A phenylalanine lies on an exposed strand of ribosomal large subunit pseudouridine synthase C, from an unclassified Candidatus Peregrinibacteria organism. Flanked by leucines and lying near the end of a helix, it marks the site addressed here by a 92-residue minibinder. All structures and outcomes are predictions, with no measured affinity behind them.

Target sequence: MKKPIKILYEDDYIIAADKPPRMASVPSEGIQLWSTFLGRVQKQYADKGITPYLLHRLDMQTSGVLLFGKKGENRKALEDIFRDARTEKIYTALLRGVPRGDTLKFRLSARHGDERIYAETKFDLLKTFKIHRGICALVACRILTGRKHQIRQHFAGIGCPVVMDSQYGDERFNRDFRLTYRLGRQFLHAGTIKFFHPFLQKEIKIESPLAIDLKITLKRLGQYIPR

Starting binder: NGTMPFVQTLNAEGKKYKLKQSVKVDLKKDTATFSAKSGKDKVKLKKPAKLPKTIEFEMDSEYKPNGTAEVTAKNNGQTVIKKDVKLEEAKD

Backbone model:
Amino acid sequence: MKKPIKILYEDDYIIAADKPPRMASVPSEGIQLWSTFLGRVQKQYADKGITPYLLHRLDMQTSGVLLFGKKGENRKALEDIFRDARTEKIYTALLRGVPRGDTLKFRLSARHGDERIYAETKFDLLKTFKIHRGICALVACRILTGRKHQIRQHFAGIGCPVVMDSQYGDERFNRDFRLTYRLGRQFLHAGTIKFFHPFLQKEIKIESPLAIDLKITLKRLGQYIPR
Amino acid sequence: NGTMPFVQTLNAEGKKYKLKQSVKVDLKKDTATFSAKSGKDKVKLKKPAKLPKTIEFEMDSEYKPNGTAEVTAKNNGQTVIKKDVKLEEAKD
Repeated sequence: MKKPIKILYEDDYIIAADKPPRMASVPSEGIQLWSTFLGRVQKQYADKGITPYLLHRLDMQTSGVLLFGKKGENRKALEDIFRDARTEKIYTALLRGVPRGDTLKFRLSARHGDERIYAETKFDLLKTFKIHRGICALVACRILTGRKHQIRQHFAGIGCPVVMDSQYGDERFNRDFRLTYRLGRQFLHAGTIKFFHPFLQKEIKIESPLAIDLKITLKRLGQYIPR
Repeated sequence: NGTMPFVQTLNAEGKKYKLKQSVKVDLKKDTATFSAKSGKDKVKLKKPAKLPKTIEFEMDSEYKPNGTAEVTAKNNGQTVIKKDVKLEEAKD
């Protein structure tokens, strides 16, 4: 018996669902619709005559809140939520090391080029954990921009990569961390989204509790007693 | 310590040019180093810049005739590089 997908919020226009780790958001080369989070949500709503569509994506190894639209006629207005400056996404991340300050800003531009990149990650330090070979920092990350792998790239770029990040992280650190704390994916969770609802004309806040594997990891980190 | 690489394509005078820029952060020394490169030509900040409390990096490029770009890098609003780089034409 397959467990139903947890729905965090629903109205006539949108569905907010809780994406598990180790599941792609959408189909891609070698990944069929039925094995993706989109496909599973569509299956859960099939008997209601609704074919949900994604409004944004989370990385395969990122857990948390993901928004879907219901009616095709509403698609453009709902997609514009993610272009609205009022939209705020809050993630929980565990970092190797302790990041400096509270904001990372990157701006890249070119005259006679067509690429303009702005990315900003604000963060608050929530807690630190001493471990055998260093320190980890738990942070709340608030992003207004949603560049591909933004949080992962920003913290890796300042020497504090997301713990267990297979692409931007430290391979030796991650191997030791996996053996000691038994976490099998990047410690990154999309815990909150706030946005202005274009149809209800009010602010909506949707929360996903920290995933159980991440909670267990934090409990194990808190039990470590350095010699 | 970390490195933030950026790759830009500049389109000018019917040609495409490739420019690689990077910022290297050293948290032990509390410094940042900036560079820009195209082909064999490279511009680098000779003395590492002190990291401010808020990390804000800006890198700009402006195409000049004859396949050159002026690169400007700012560390928290302060210009630390403003120099020309000879661009290498990108392959299709």

The binder's fifth strand pairs with the target backbone from T103 to R111. Its first strand lays M4 and F6 against target F106, while binder V25 touches target I158 and binder D30 forms a salt bridge with target R100. Throughout, residues numbered above 92 belong to the target, and the rest to the binder. Each step mutates the parent, the best design so far, and is compared with it.

## Step 1: Position 4

M4→F scores above the parent and is carried forward. Methionine in the first strand touches target F106 and G157; phenylalanine keeps both and also reaches H154 and I158. The broad, rigid ring probably fills the space between the target's strand and helix more completely.

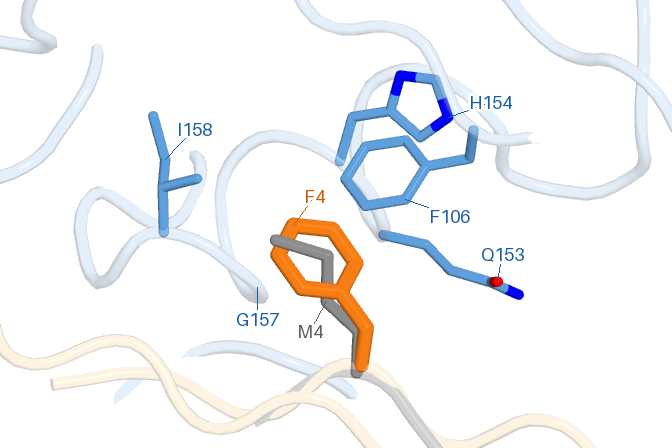
M4→F, with the old side chain in gray, the new one in orange, and target F106, H154, G157 and I158 in blue. Dashes in these pictures mark polar contacts in a single prediction; the text counts only contacts that most of the models share.

## Step 2: Positions 2 and 4

G2→L/F4→N scores far below the parent. Before mutation, G2 only grazes the end of the target helix, while F4 nestles against it. The variant cannot be placed reliably. Trading the ring for a small polar amide is a plausible cause, though the added bulk at position 2 may contribute.

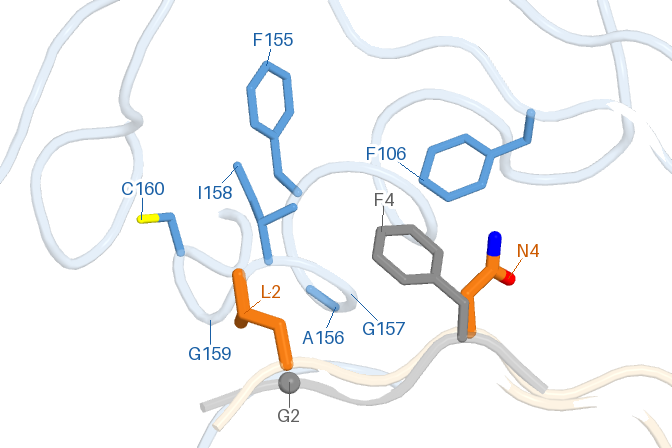
G2→L/F4→N overlaid on the parent's pose, near target F106 and A156 to G159.

## Step 3: Along the first strand

With F4→L/F6→K/L10→K, the design falls far below the parent. F4 and F6 had together covered target F106, with F6 extending to L108, whereas L10 made only glancing contact. No dependable complex emerges. A smaller side chain at 4 and a charge at 6 probably suit this nonpolar patch poorly, but the effects are not separated.

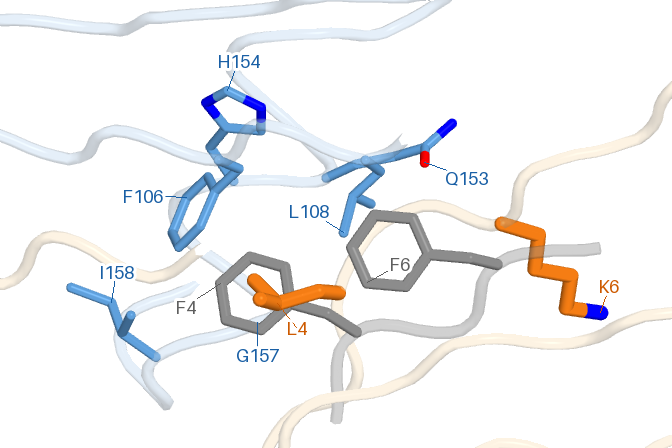
F4→L/F6→K beside target F106, L108, H154 and I158.

## Step 4: Positions 11, 27 and 59

N11→D/L27→E/M59→V lands far below the parent. There, N11 and M59 hydrogen-bond to the target through their backbones, and the loop residue L27 rests on target I158 and G159. The variant's placement is uncertain, so its contacts offer no explanation. One candidate is the cost of bringing glutamate's charge against a nonpolar surface.

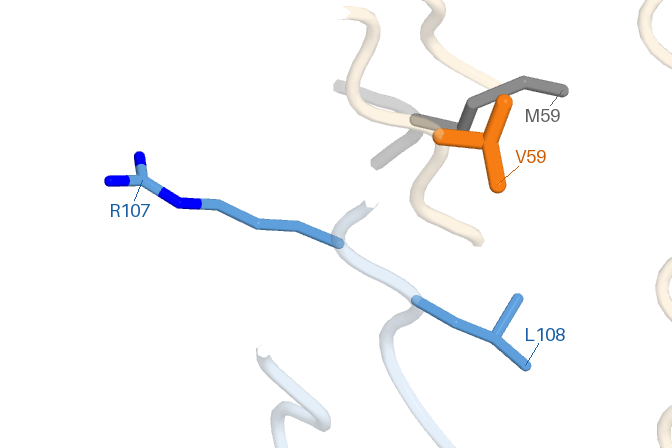
M59→V beside target R107 and L108.

## Step 5: Positions 25 and 27

The pair V25→T/L27→F scores below the parent. Both original side chains touch target I158, and the variant has no trustworthy pose. Threonine puts a hydroxyl where the second strand offered a methyl group, and phenylalanine demands more room than leucine; either could disturb the fit.

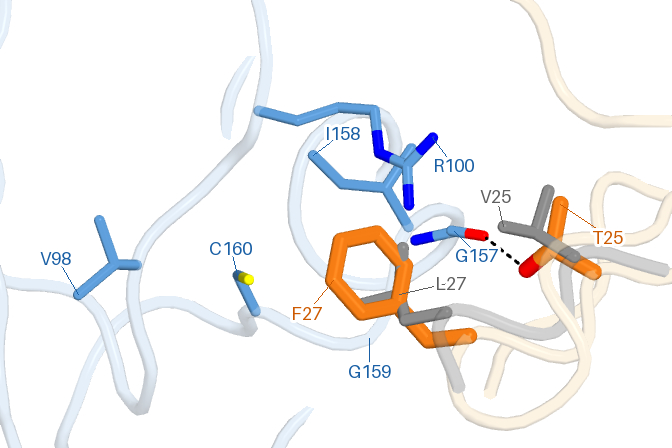
V25→T/L27→F near target R100, I158 and G159.

## Step 6: Positions 30 and 61

D30→W/S61→A scores far above the parent, and both mutations are kept. In the third strand, tryptophan gives up the salt bridge to target R100 and instead lies against R100 and I158. An indole offers a broad face suited to arginine and aliphatic groups alike. A61 retains serine's backbone bonds to target S109 and R111.

Elsewhere, binder K28 and K53 gain backbone hydrogen bonds to target R100 and D102 respectively, L27 shifts from I158 to C160, and E58 loses its salt bridge to R107. Tryptophan makes the more visible change, but neither mutation is tested alone.

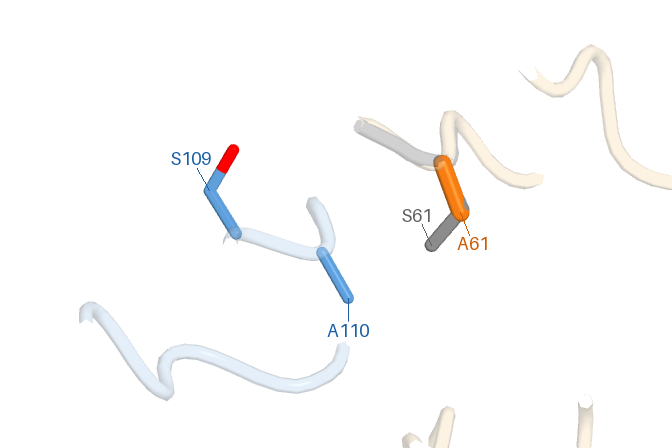
S61→A beside target S109 and A110.

## Step 7: Along the fifth strand

T54→D/A61→V comes in far below the parent. T54 had hydrogen-bonded to target D102. Aspartate bonds to the backbone there, but brings its negative charge close to that of D102, a likely source of repulsion. V61 preserves the strand pairing and adds contact with target A110. The loss of binder T3's bond to G157 and of V25's contact with I158 may also matter.

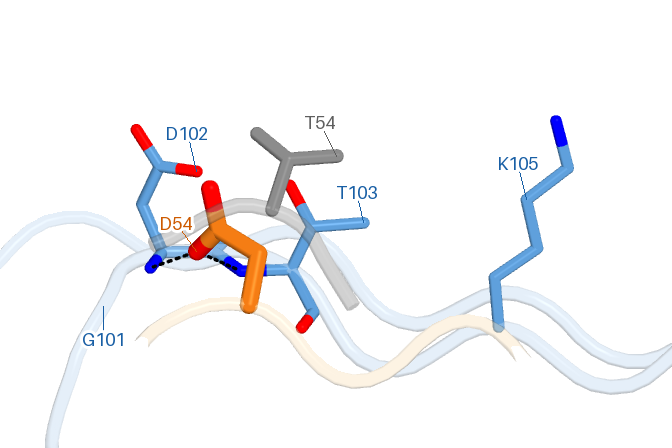
T54→D near target D102, T103 and K105.

## Step 8: Positions 30 and 56

The variant W30→E/E56→M scores far below the parent. It removes both the indole lying on target R100 and I158 and the carboxylate at 56 that pairs with R107. Glutamate at 30 could in principle pair with R100, but no reliable structure supports this. Either loss might account for the drop.

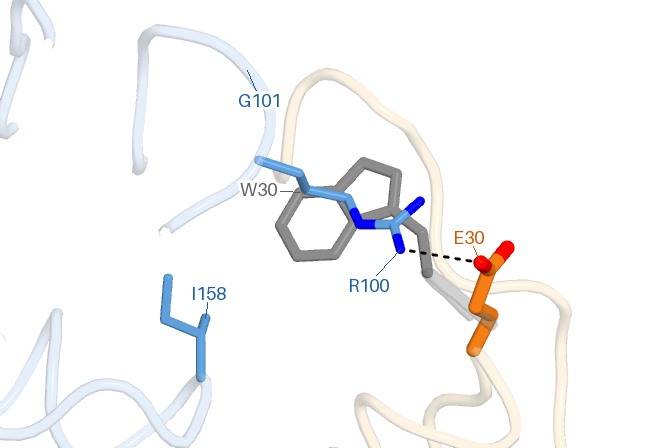
W30→E near target R100, G101 and I158.

## Step 9: Positions 27, 30 and 62

L27→E/W30→N/E62→D puts the design far below the parent. L27 and W30 had both leaned on target R100, and E62 on R111. The new arrangement is unresolved; stripping nonpolar surface from around R100 is a reasonable suspect, as is the shorter reach at 62.

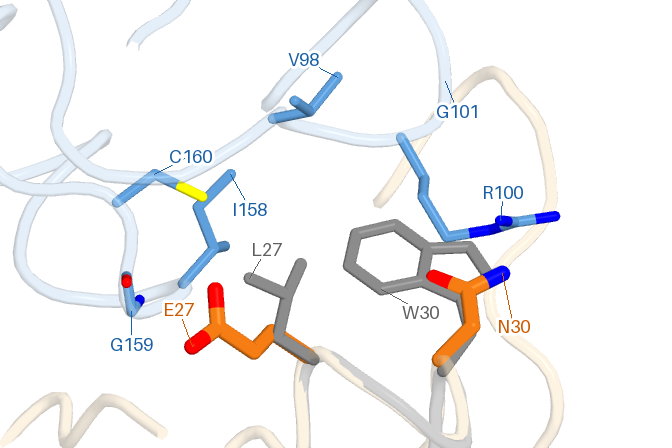
L27→E/W30→N around target R100, I158 and C160.

## Step 10: Positions 8, 27 and 59

Q8→L/L27→E/M59→V scores far below the parent. L8 touches target A110 but lacks glutamine's contact with L108 and its hydrogen bond to the S109 backbone. E27 keeps its backbone bond to R100 while losing leucine's packing against R100 and C160. V59 makes the same contacts as methionine, which points tentatively to positions 8 and 27.

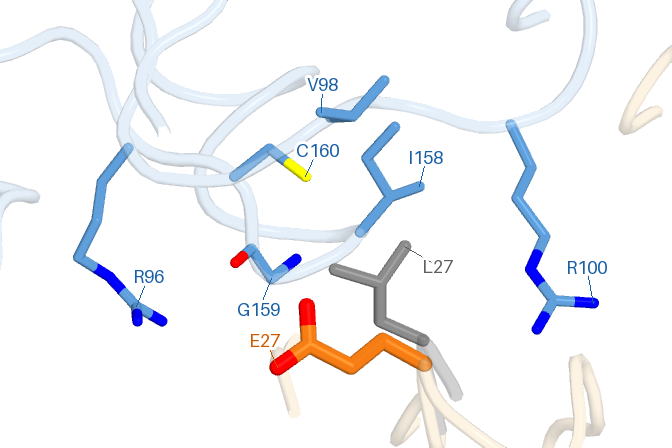
L27→E near target V98, R100 and C160.

## Step 11: Positions 11, 27 and 52

N11→D/L27→Q/P52→Q scores above the parent and replaces it. D11 keeps the backbone bond to target H112, and loop position 52 makes no lasting contact before or after. Q27 retains its backbone bond to R100 and exchanges leucine's packing for a hydrogen bond to the I158 backbone, while W30 loses touch with I158.

A neutral amide can donate a hydrogen bond to the free carbonyls at a helix end, which charged glutamate cannot. This may explain the gain, although the accompanying mutations could share in it.

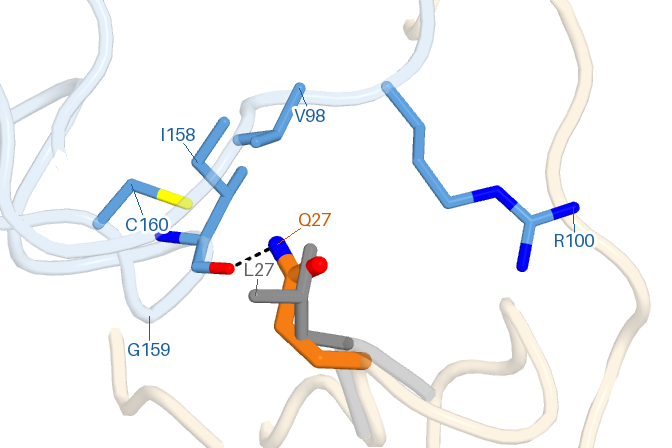
L27→Q near target R100, I158, G159 and C160.

## Step 12: Positions 6, 55 and 63

With F6→Y/I55→P/Y63→W, the score drops far below the parent's. F6 had covered target F106 and L108, I55 had paired with the backbone of T103 and K105, and Y63 had rested on H112. No convincing pose remains. Proline lacks the amide hydrogen needed for strand pairing and is the likeliest cause, though the enlarged aromatics may also fit badly.

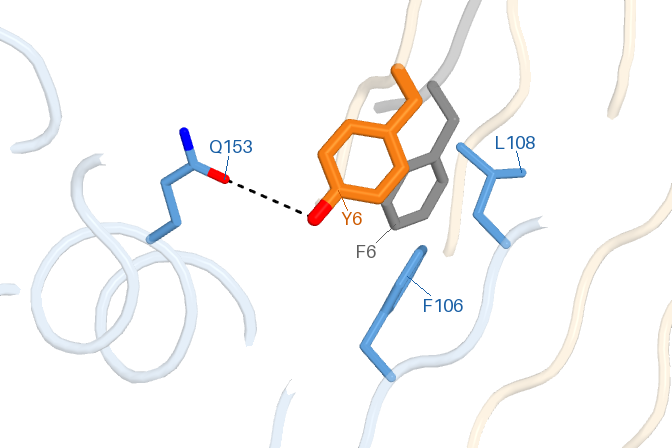
F6→Y beside target F106, L108 and Q153.

## Step 13: Positions 3 and 30

T3→V/W30→K scores below the parent. Valine preserves threonine's backbone bond to target G157. Lysine, like tryptophan, lies along R100, but sets a positive charge beside it, and binder K28 loses its backbone bond to that arginine. Repulsion is the more evident explanation.

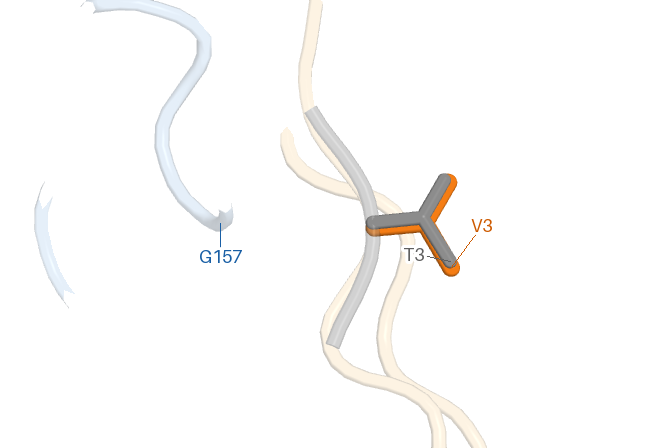
T3→V beside target G157.

## Step 14: Positions 4 and 28

F4→Q/K28→Q ends up below the parent. Q28 maintains the loop's backbone bond to target R100. Q4, however, touches only G157, giving up F106, H154 and I158, and neighboring T3 loses its bond to G157. The pattern supports the idea that the ring links the target's strand and helix.

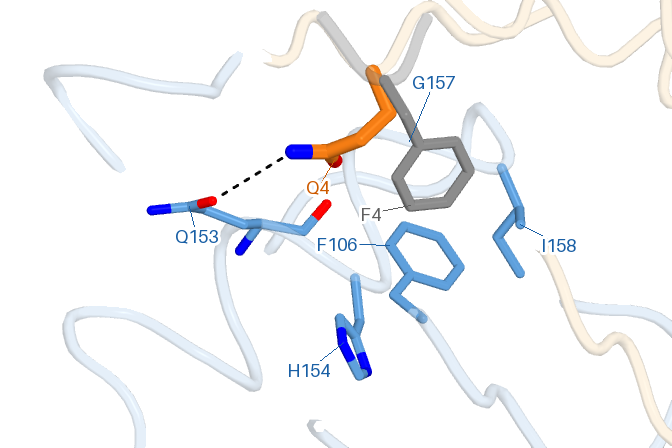
F4→Q among target F106, H154, G157 and I158.

## Step 15: Position 55

The single mutation I55→R scores below the parent. Arginine keeps the pairing with target T103 and K105 and the contact with L104, and adds a hydrogen bond to the R100 backbone, while K28 loses its bond to R100. These contacts do not clearly explain the decline. Isoleucine's preference for strands and its nonpolar match to L104 may be what is missed.

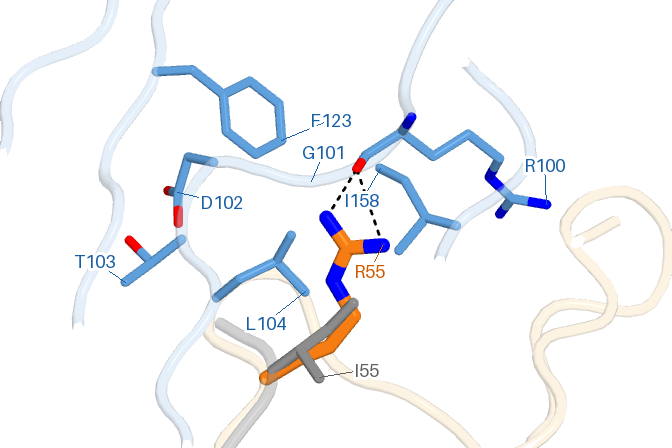
I55→R near target R100, T103 and L104.

## Step 16: Positions 4, 6 and 10

F4→N/F6→W/L10→F falls below the parent. N4 still touches target F106 and G157 and bonds to the G157 backbone, but no longer reaches H154 or I158. W6 contacts L108 and S109, leaving F106, and binder Q8 loses its contact with L108. F10 now rests on A110, apparently too little to offset the thinner coverage around F106.

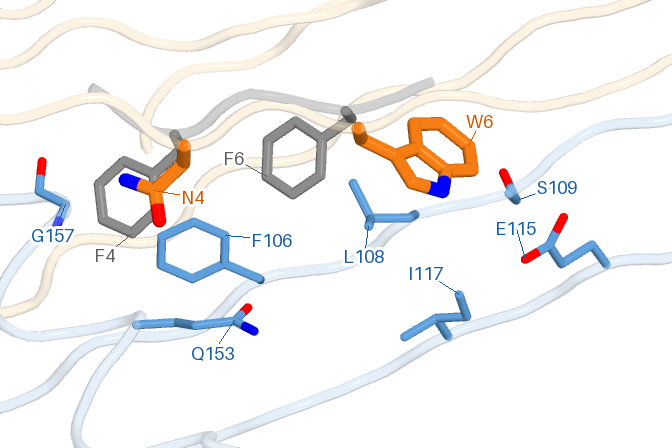
F4→N/F6→W near target F106, L108, S109 and G157.

## The resulting interface

The best design comes from step 11 and scores far above the start. It carries M4→F/N11→D/L27→Q/D30→W/P52→Q/S61→A, and its interface is predicted with confidence.

Final binder: NGTFPFVQTLDAEGKKYKLKQSVKVDQKKWTATFSAKSGKDKVKLKKPAKLQKTIEFEMDAEYKPNGTAEVTAKNNGQTVIKKDVKLEEAKD

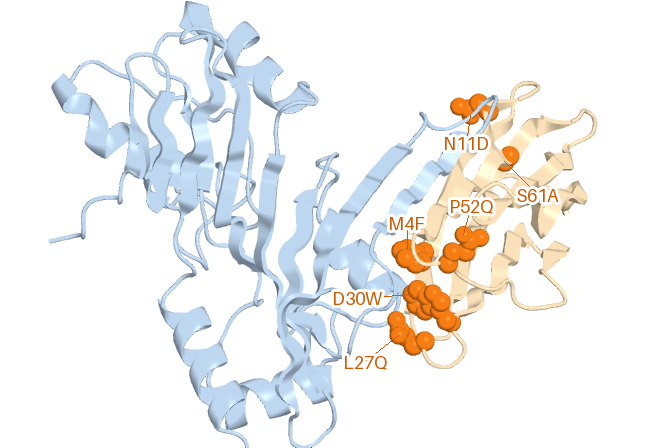
The final complex, with the target in pale blue, the binder in pale orange, and side chains changed from the start as orange spheres.

The predictions favor a binder that pairs with the target's exposed strand through the backbones of positions 55, 57, 59 and 61, with isoleucine preferred to arginine at 55. Beside this pairing, they favor phenylalanine at 4 to span target F106 and the helix, the only gain traced to a single mutation. Combined mutations suggest keeping phenylalanine at 6 over F106 and L108, and glutamine at 8 to reach the S109 backbone.

Around target R100, the favored combination is a broad aromatic at 30 and a neutral hydrogen-bond donor at 27, each of which arrived alongside other mutations. Predicted binding is poorer in designs with polar replacements at 4, glutamate at 27, proline in the pairing strand, or like charges facing each other, as with lysine at 30 near R100 and aspartate at 54 near D102.